# Designing an antibody Fv against zinc D-Ala-D-Ala carboxypeptidase

How does a binder cover a surface where oily and charged side chains lie side by side? This largely helical site on zinc D-Ala-D-Ala carboxypeptidase mixes alanine, valine, leucine and phenylalanine with lysine, arginine and glutamate. Burying nonpolar groups generally pays, but stripping water from a charge is costly unless a polar partner takes its place.

Target sequence: MPSQTAHFKAAEWRCKCSRCNKQVAHKMLPKVMEAVEAIRVKAGRPLVLNSAYRCARHPEEAKKAKPGQHNAGTAVDIRVSGGAERLEIIKLGLEFGATGIGVANGFVHLDWRSDTPVAFVY

Starting Fv: VH: EVQLVQSGAEVKKPGESLKISCQAFGYIFDFYSLEWIRQMPGQGLEWIGLIKLYLSTINYNENFKGQATLSADKSSSTAYLQWSSLKASDTAMYFCARRPFLFLPSDDGVYWGQGTMVTVSS VL: DVVMTQTPLSLPVTPGEPASISCTSGQSLSFAVGGAYLHWYLQKPGQSPKLLIYKASNRESGVPDRFSGSGSGTDFTLKISRVEAEDVGVYFCSQDLYIPTTFGQGTKLEIK

This is the structural model for those sequences.
Amino acid sequence: MPSQTAHFKAAEWRCKCSRCNKQVAHKMLPKVMEAVEAIRVKAGRPLVLNSAYRCARHPEEAKKAKPGQHNAGTAVDIRVSGGAERLEIIKLGLEFGATGIGVANGFVHLDWRSDTPVAFVY
Amino acid sequence: EVQLVQSGAEVKKPGESLKISCQAFGYIFDFYSLEWIRQMPGQGLEWIGLIKLYLSTINYNENFKGQATLSADKSSSTAYLQWSSLKASDTAMYFCARRPFLFLPSDDGVYWGQGTMVTVSS
Amino acid sequence: DVVMTQTPLSLPVTPGEPASISCTSGQSLSFAVGGAYLHWYLQKPGQSPKLLIYKASNRESGVPDRFSGSGSGTDFTLKISRVEAEDVGVYFCSQDLYIPTTFGQGTKLEIK
């Protein structure tokens, strides 16, 4: 399991909850990390991961009856500013196989879910 | 019909500056990227840079940073390449090209301008 | 910069015969999803380059099916099954995954 990629250090993949505080090894799937790296390379600019792996104790995960995509190691939230960046990240997500797309004002959620593909809004 | 129409041939002396234009027709200019490529006589292609009009961002080939400046006027759907302090070795055909907005190539193919010949001689 | 190396640089061909051009890149241009970011252009005499093949193997609209591309990773090939007189020109491979975009040196195809 790789700890990082060429453009994203290990801490950027790790859970940011108060217990993990980016210090605990993540469980991101290697193929998902590879896809996110490809998105960054093709974008040709630095990207910020607002979130990647979330442990089971992460406040958002603890509410769920079963593991969410971030806990499965199959999701990232990429920071965006404005509609043009948002659209570019959605386009690149689709290009590199994302099957779940969540749209928020300040980020795009991309996931590589195995069930029915979906786009949603927060 | 998508077209990129470039300004006419120019004859320059060493030390002079250059500004050539690329006017876009048949598509929504602001949604795309335009790139500039040059070809010295009898030689291959060199990429100069790319302007992403939807993000107002620019990537330059590092070899031409400080010499080349890319810009655009969205109101006239025109992109510009400026070159400071020309040398005889800058004699080349200069092309603009539009990249696809979407990954799929249907109505979004790659289009090149007709080229602008720039001759730099004393 | 990602170096793109084409062979041969000169390709004289008898009409009706096949032709093959090789392109190698200094870095892998492939991902498991999304294909390879290797493209082929033809520049006919006096013209702008025109896209023939995008992402290694996909023919651009209007390109005859005698043109085909293949390859992955760092090794790519353009094939013309039966060369015609209008195929004369310079063929370039290009990668646009990494900045700066880079091109091969060109392969001049001529009728002998």
């Amino acid at each position: 399991m790789p700890s990082q990629t060429a453009h994203f250090k290990a801490a950027e993949w790790r859970c940011k909850c108060s217990r993990c505080n980016k210090q605990v090894a993540h469980k991101m799937l290697p193929k998902v990390m590879e896809a996110v790296e490809a998105i960054r390379v093709k974008a040709g600019r630095p990207l910020v991961l607002n979130s990647a792996y979330r442990c089971a104790r992460h406040p958002e995960e603890a509410k769920k009856a079963k593991p969410g995509q971030h806990n499965a190691g199959t999701a990232v939230d990429i920071r965006v500013s404005g509609g043009a960046e948002r659209l570019e990240i959605i386009k690149l997500g689709l290009e590199f196989g994302a099957t779940g797309i969540g749209v928020a004002n300040g980020f795009v959620h991309l996931d590589w879910r195995s069930d029915t593909p979906v786009a949603f809004v927060y | 019909e998508v077209q990129l129409v470039q300004s006419g041939a120019e004859v320059k002396k060493p030390g002079e500056s250059l500004k050539i234009s690329c006017q876009a027709f048949g598509y929504i200019f602001d949604f795309y990227s335009l790139e500039w490529i040059r070809q010295m006589p009898g030689q291959g292609l060199e990429w100069i840079g790319l302007i992403k009009l939807y993000l107002s961002t620019i990537n330059y080939n590092e070899n031409f940073k400080g010499q080349a400046t890319l810009s655009a006027d969205k109101s006239s759907s025109t992109a510009y390449l400026q070159w400071s302090s020309l040398k005889a070795s800058d004699t080349a055909m200069y092309f603009c090209a539009r990249r696809p907005f979407l990954f799929l190539p249907s109505d979004d193919g790659v289009y090149w301008g007709q080229g602008t010949m720039v001759t730099v001689s004393s | 910069d990602v170096v793109m190396t084409q062979t041969p640089l000169s390709l004289p061909v008898t009409p009706g015969e096949p032709a093959s051009i090789s392109c190698t890149s200094g870095q892998s241009l492939s991902f498991a999803v999304g294909g390879a970011y290797l493209h082929w252009y033809l520049q006919k005499p006096g013209q702008s380059p025109k896209l023939l093949i995008y992402k290694a193997s996909n023919r651009e609209s209007g390109v005859p099916d005698r043109f085909s591309g293949s390859g992955s990773g760092t090794d790519f090939t353009l094939k013309i099954s039966r060369v015609e007189a209008e195929d004369v020109g310079v063929y370039f491979c290009s990668q646009d995954l990494y900045i700066p975009t880079t091109f091969g040196q060109g392969t001049k195809l001529e009728i002998k």

All structures and outcomes here are computed predictions, and real binding may differ. Numbering runs sequentially along each chain rather than by an antibody scheme. Binder residues carry the label VH or VL, and unlabelled residues belong to the target.

In the starting design, our first lead, VH Lys52 forms a salt bridge with Glu88, VL Lys55 with Glu95, and VL Asp96 with Lys42. Hydrophobic VL side chains cover Ala38, Val41 and Phe96.

## Trial 1: VH Y54F and VH L102R

VH Y54F with VH L102R is a large predicted loss for binding. In the current lead, VH Tyr54 rests against Glu88 and hydrogen-bonds to it, while VH Leu102 grazes Lys91. Phenylalanine lacks the hydroxyl, and arginine could bring positive charge near the lysine. Either might hurt, but the variant has no reliable modelled pose to inspect.

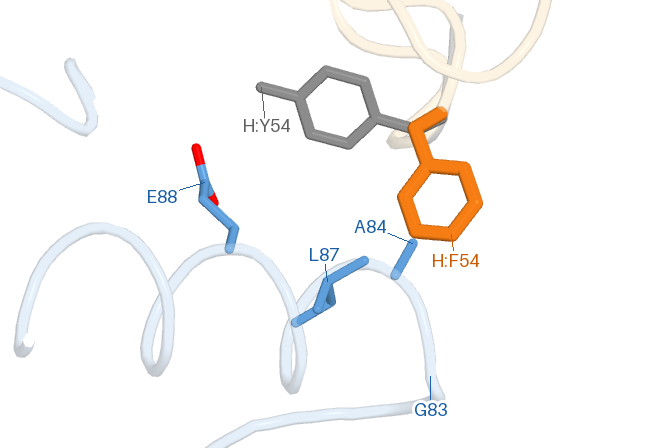
VH Y54F near Ala84, Leu87 and Glu88, with the old side chain gray, the new one orange and target residues blue. The close-ups each come from a single predicted structure, whose polar contacts are dashed; the text goes by what most predictions agree on, which may be fewer bonds.

## Trial 2: VL Y37L and VL Y98E

Put simply, VL Y37L and VL Y98E are expected to make this binder stick far less tightly. VL Tyr37 lies against Lys42 and Phe96 and hydrogen-bonds to Glu95, while VL Tyr98 covers Val41. The new contacts are uncertain, but leucine cannot supply that side-chain hydrogen bond, and glutamate is probably a poor neighbor for valine.

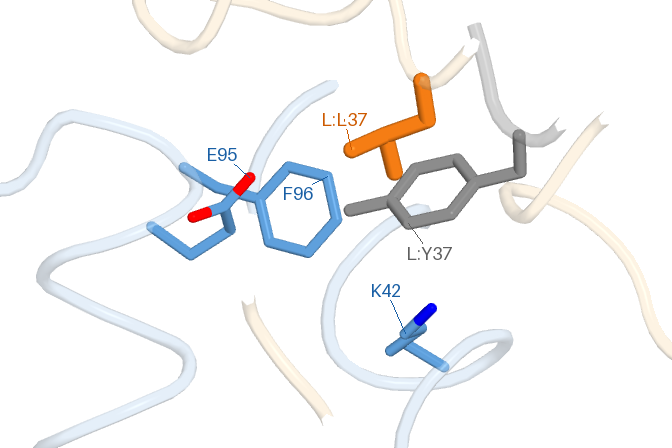
VL Y37L beside Lys42, Glu95 and Phe96.

## Trial 3: VH L55Y and VL F31W

With the current lead as the baseline, VH L55Y plus VL F31W sharply lowers predicted affinity. VH Leu55 sits against Ala84 and Glu85, and VL Phe31 against Ala38 and Phe96. Both replacements are bulkier, so crowding is plausible, although the model cannot place the variant with confidence.

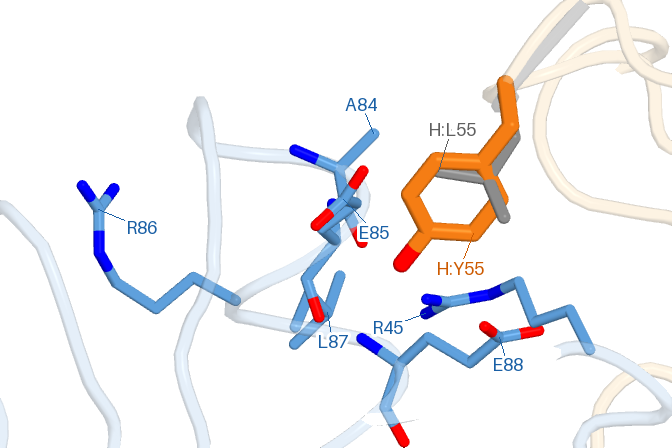
VH L55Y laid onto the earlier design's pose, near Arg45, Ala84, Glu85 and Glu88.

## Trial 4: VL G34R and VL L97S

The variant with VL G34R and VL L97S is predicted to bind much more loosely than the current lead. Before mutation, VL Gly34 skims Glu95 and Phe96, and VL Leu97 contacts Val41. Arginine might pair with the glutamate, but it needs far more room than glycine, and serine gives up nonpolar surface. No dependable pose emerges to test either idea.

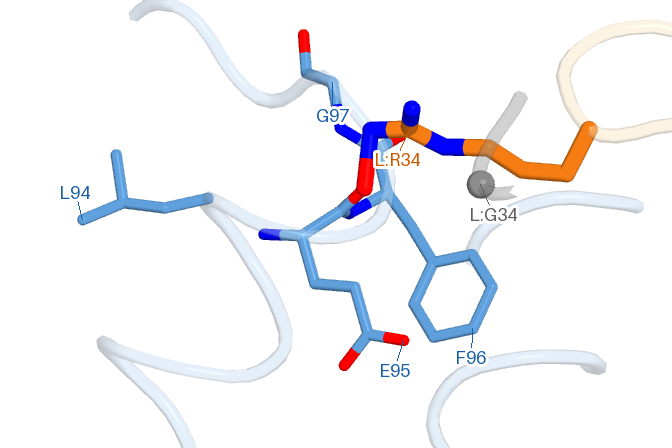
VL G34R beside Glu95, Phe96 and Gly97.

## Trial 5: VH D30N and VL F31L

The prediction places VH D30N with VL F31L below the current lead. VH position 30 has no stable target contact in either form. VL Leu31 still meets Ala38 and Phe96, but VL Ile99 loses its packing against Gly44. An aromatic ring may cover the patch better than leucine, though an indirect effect of VH D30N remains possible.

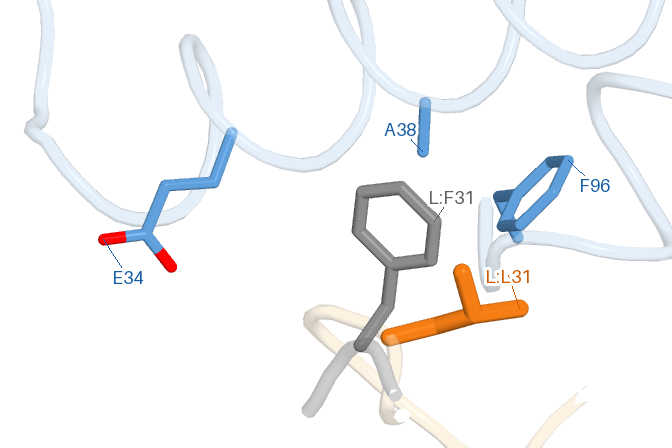
VL F31L with Glu34, Ala38 and Phe96.

## Trial 6: VH L102R and VL Y98F

The computed effect of VH L102R and VL Y98F on binding is unfavorable. VH Arg102 only brushes Lys91, as leucine does, and VL Phe98 retains the contact with Val41. These contacts do not explain the decline.

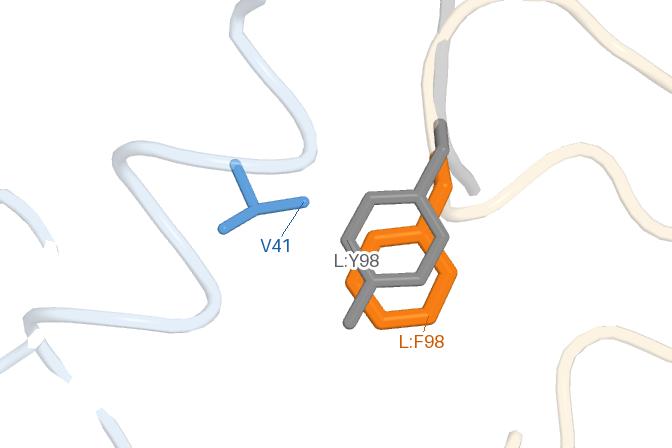
VL Y98F next to Val41.

## Trial 7: VH R99S and VL L97F

VH R99S with VL L97F is a predicted gain for binding. VH Arg99 holds a positive charge close to Lys42, whereas serine makes no lasting target contact. Meanwhile, VL Phe97 extends leucine's contact with Val41 to include Ala38, Lys42 and Phe96.

Reduced repulsion, broader packing or both apparently outweigh the loss of the salt bridge from VL Asp96 to Lys42. Both mutations carry forward into the current lead.

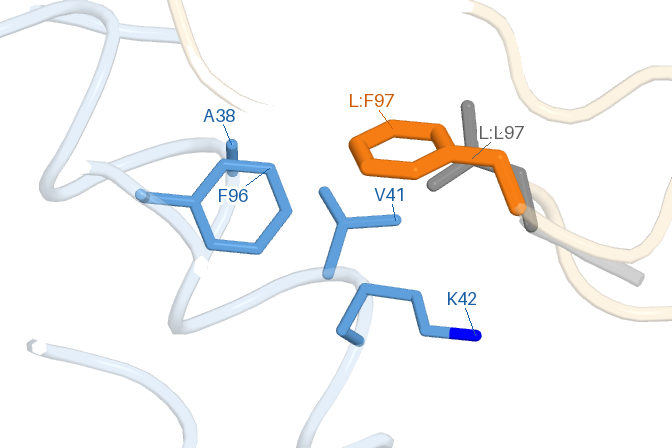
VL L97F among Ala38, Val41, Lys42 and Phe96.

## Trial 8: VH L55Y and VH F103E

In plain terms, VH L55Y and VH F103E make the modelled binder hold on much less tightly. VH Tyr55 contacts Ala84 and Glu88 in place of Ala84 and Glu85. Its neighbor VH Tyr54 gains packing against Ala84 but loses the hydrogen bond to Glu88.

VH Phe103 lies against Leu87 and Lys91, whereas glutamate merely grazes Lys91 and the like-charged Glu95. Both the lost hydrogen bond and the lost nonpolar cover could contribute.

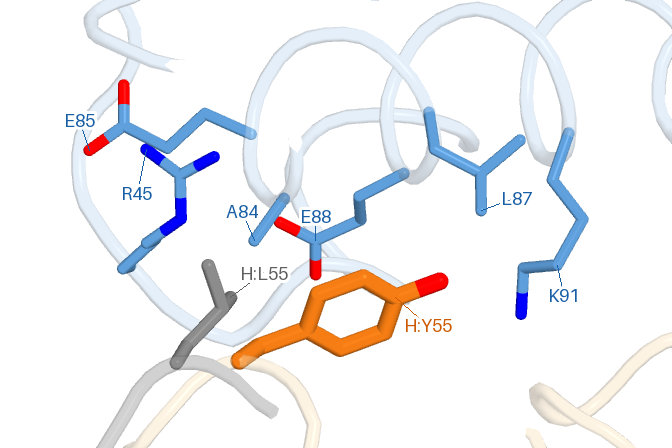
VH L55Y near Ala84, Glu85, Glu88 and Lys91.

## Trial 9: VH L102H and VL F97G

Relative to the current lead, VH L102H with VL F97G greatly lowers expected affinity. In this lead, VH Leu102 contacts Glu88 and hydrogen-bonds through its backbone to Lys91. Histidine might disturb that fit, while glycine removes the VL ring spanning Ala38, Val41, Lys42 and Phe96. The variant's placement is too uncertain to describe new contacts.

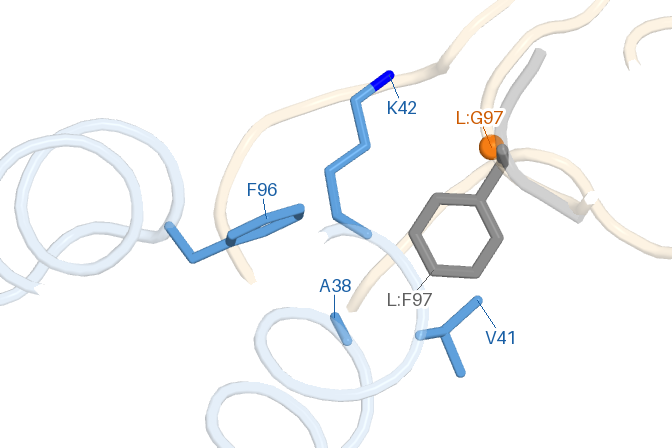
VL F97G facing Ala38, Val41, Lys42 and Phe96.

## Trial 10: VH L55N and VL I99V

The model flags VH L55N with VL I99V as probably much looser than the current lead. VH Asn55 trades packing against Ala84 and Glu85 for a hydrogen bond to Glu88, and VL Val99 loses a faint touch on Gly44. A new hydrogen bond need not repay lost packing, since both partners already bond well to water.

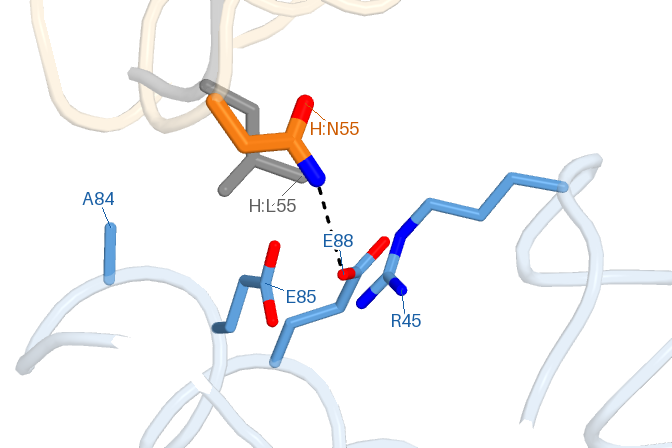
VH L55N with Arg45, Ala84, Glu85 and Glu88.

## Trial 11: VH L55I and VH F101Y

The prediction puts VH L55I with VH F101Y about level with the current lead. VH Ile55 preserves the contacts with Ala84 and Glu85, suggesting that a similar aliphatic side chain is tolerated. VH Tyr101 gives up phenylalanine's marginal contact with Leu87 and Lys91. Elsewhere, VL Asp96 regains its salt bridge to Lys42, and VL Val33 comes off Phe96. Neither mutation is kept.

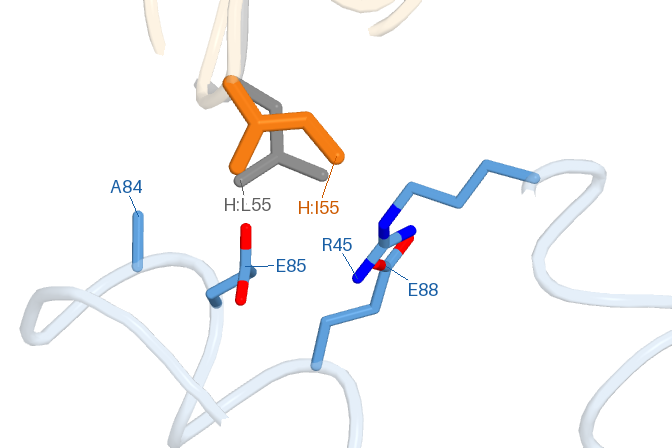
VH L55I with Arg45, Ala84, Glu85 and Glu88.

## Trial 12: VH F101E and VL F97D

The expected effect of VH F101E and VL F97D on binding is strongly unfavorable. VH Glu101 only skims Lys91, forming no salt bridge, and VL Asp97 reduces the ring's broad packing to glancing contact with Val41 and Lys42. VL Val33 shifts from Phe96 to Glu95, adding a backbone hydrogen bond, and VL Ala32 meets Phe96. These adjustments seem insufficient, perhaps because a carboxylate suits the nonpolar patch so poorly.

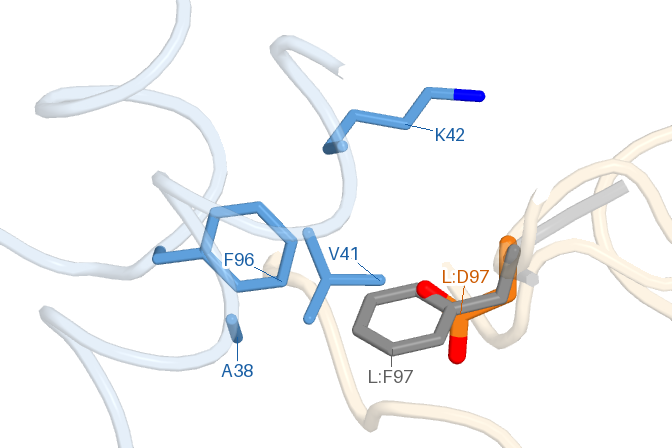
VL F97D beside Ala38, Val41, Lys42 and Phe96.

## Trial 13: VH F101L and VL G34A

VH F101L with VL G34A is a large predicted gain for binding. VH Leu101 settles against Lys91, which phenylalanine hardly reaches. Despite its charged tip, lysine offers a hydrocarbon stem for such packing.

VL Ala34 rests against Glu95 and Phe96, where glycine only brushes Glu95, although VL Val33 loses its contact with Phe96. Both mutations appear to improve the fit, so neither earns sole credit. Both join the current lead.

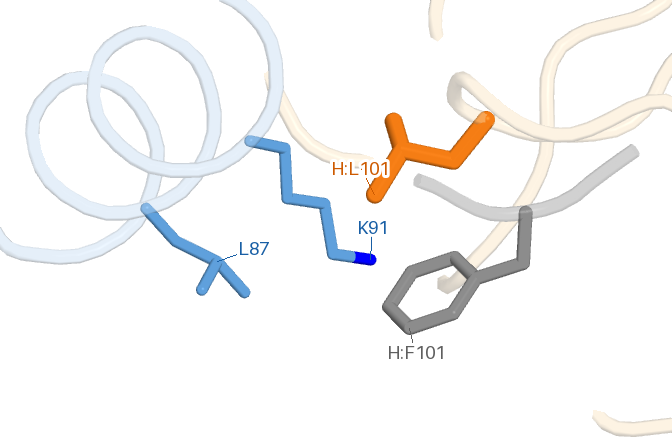
VH F101L next to Leu87 and Lys91.

## Trial 14: VH F31S and VH D107G

Put simply, VH F31S and VH D107G are predicted to make this binder stick more tightly. Neither position steadily touches the target, before or after. However, VH Tyr54 gains packing against Ala84, and VH Leu101 gains contact with Glu88 and a backbone hydrogen bond to Lys42. The effect is presumably indirect, perhaps through altered loop shape. Both mutations are kept.

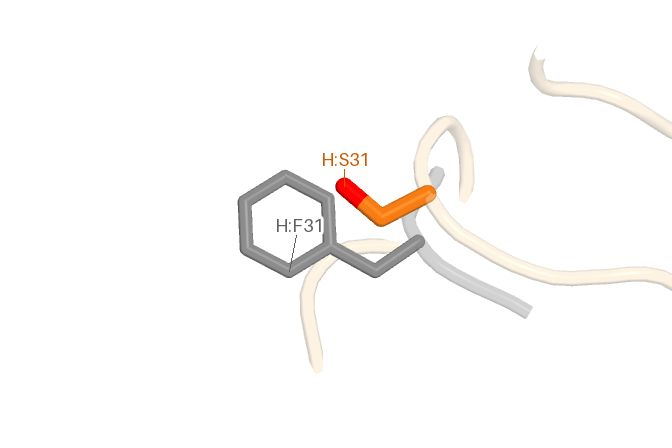
VH F31S, with no target residue close enough to be drawn.

## Trial 15: VH L55W and VL A34Y

Against the current lead, VH L55W with VL A34Y steeply lowers computed affinity. VH Leu55 fits against Ala84 and Glu85, and VL Ala34 against Glu95 and Phe96. Large rings may overfill either space, but no trustworthy pose is available to confirm this.

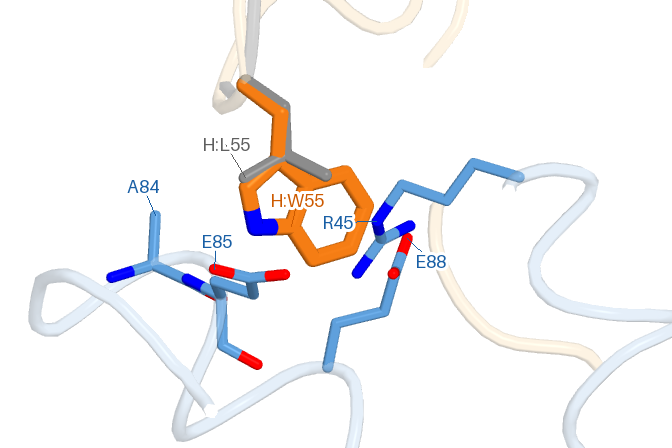
VH L55W laid onto the earlier design's pose, near Arg45, Ala84, Glu85 and Glu88.

## What this target wants from a binder

The best design comes from trial 14 and is predicted to bind far better than the start. It carries F31S, R99S, F101L and D107G in VH, and G34A and L97F in VL.

Final Fv: VH: EVQLVQSGAEVKKPGESLKISCQAFGYIFDSYSLEWIRQMPGQGLEWIGLIKLYLSTINYNENFKGQATLSADKSSSTAYLQWSSLKASDTAMYFCARSPLLFLPSGDGVYWGQGTMVTVSS VL: DVVMTQTPLSLPVTPGEPASISCTSGQSLSFAVAGAYLHWYLQKPGQSPKLLIYKASNRESGVPDRFSGSGSGTDFTLKISRVEAEDVGVYFCSQDFYIPTTFGQGTKLEIK

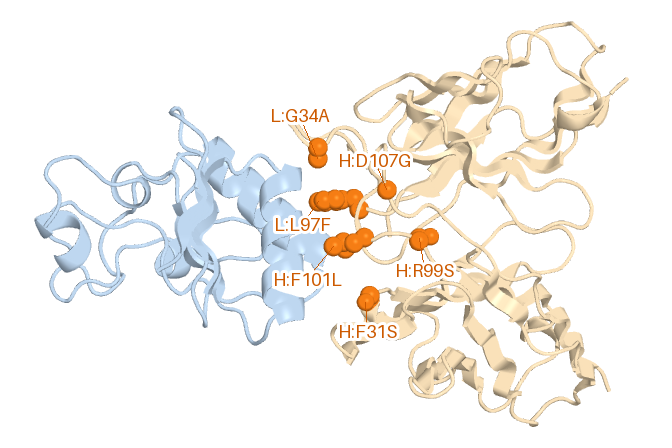
The final complex, with the target pale blue, the binder pale orange and side chains that differ from the start as orange spheres.

Because mutations come in pairs, preferences at single positions are inferences. The predictions favor aromatic cover over Ala38, Val41 and Phe96, supplied by VL Phe31, VL Phe97 and VL Tyr98, with a small alanine at VL position 34. They favor medium aliphatic side chains along the target's other helix: leucine or isoleucine at VH position 55, and leucine at VH positions 101 and 102. Away from the interface, they favor VH Ser31 and VH Gly107 together.

The favored design also gives the target's charges partners. VH Lys52 and VH Tyr54 engage Glu88, VL Lys55 and VL Tyr37 engage Glu95, and VL Asp96 pairs with Lys42.

The predictions argue against small or acidic residues at VL position 97, bulky ones at VL position 34, and large rings or asparagine at VH position 55. They also suggest avoiding positive charge near Lys42 and Lys91, glutamate in place of contacting aromatic rings, and loss of the tyrosine hydrogen bonds to Glu88 and Glu95.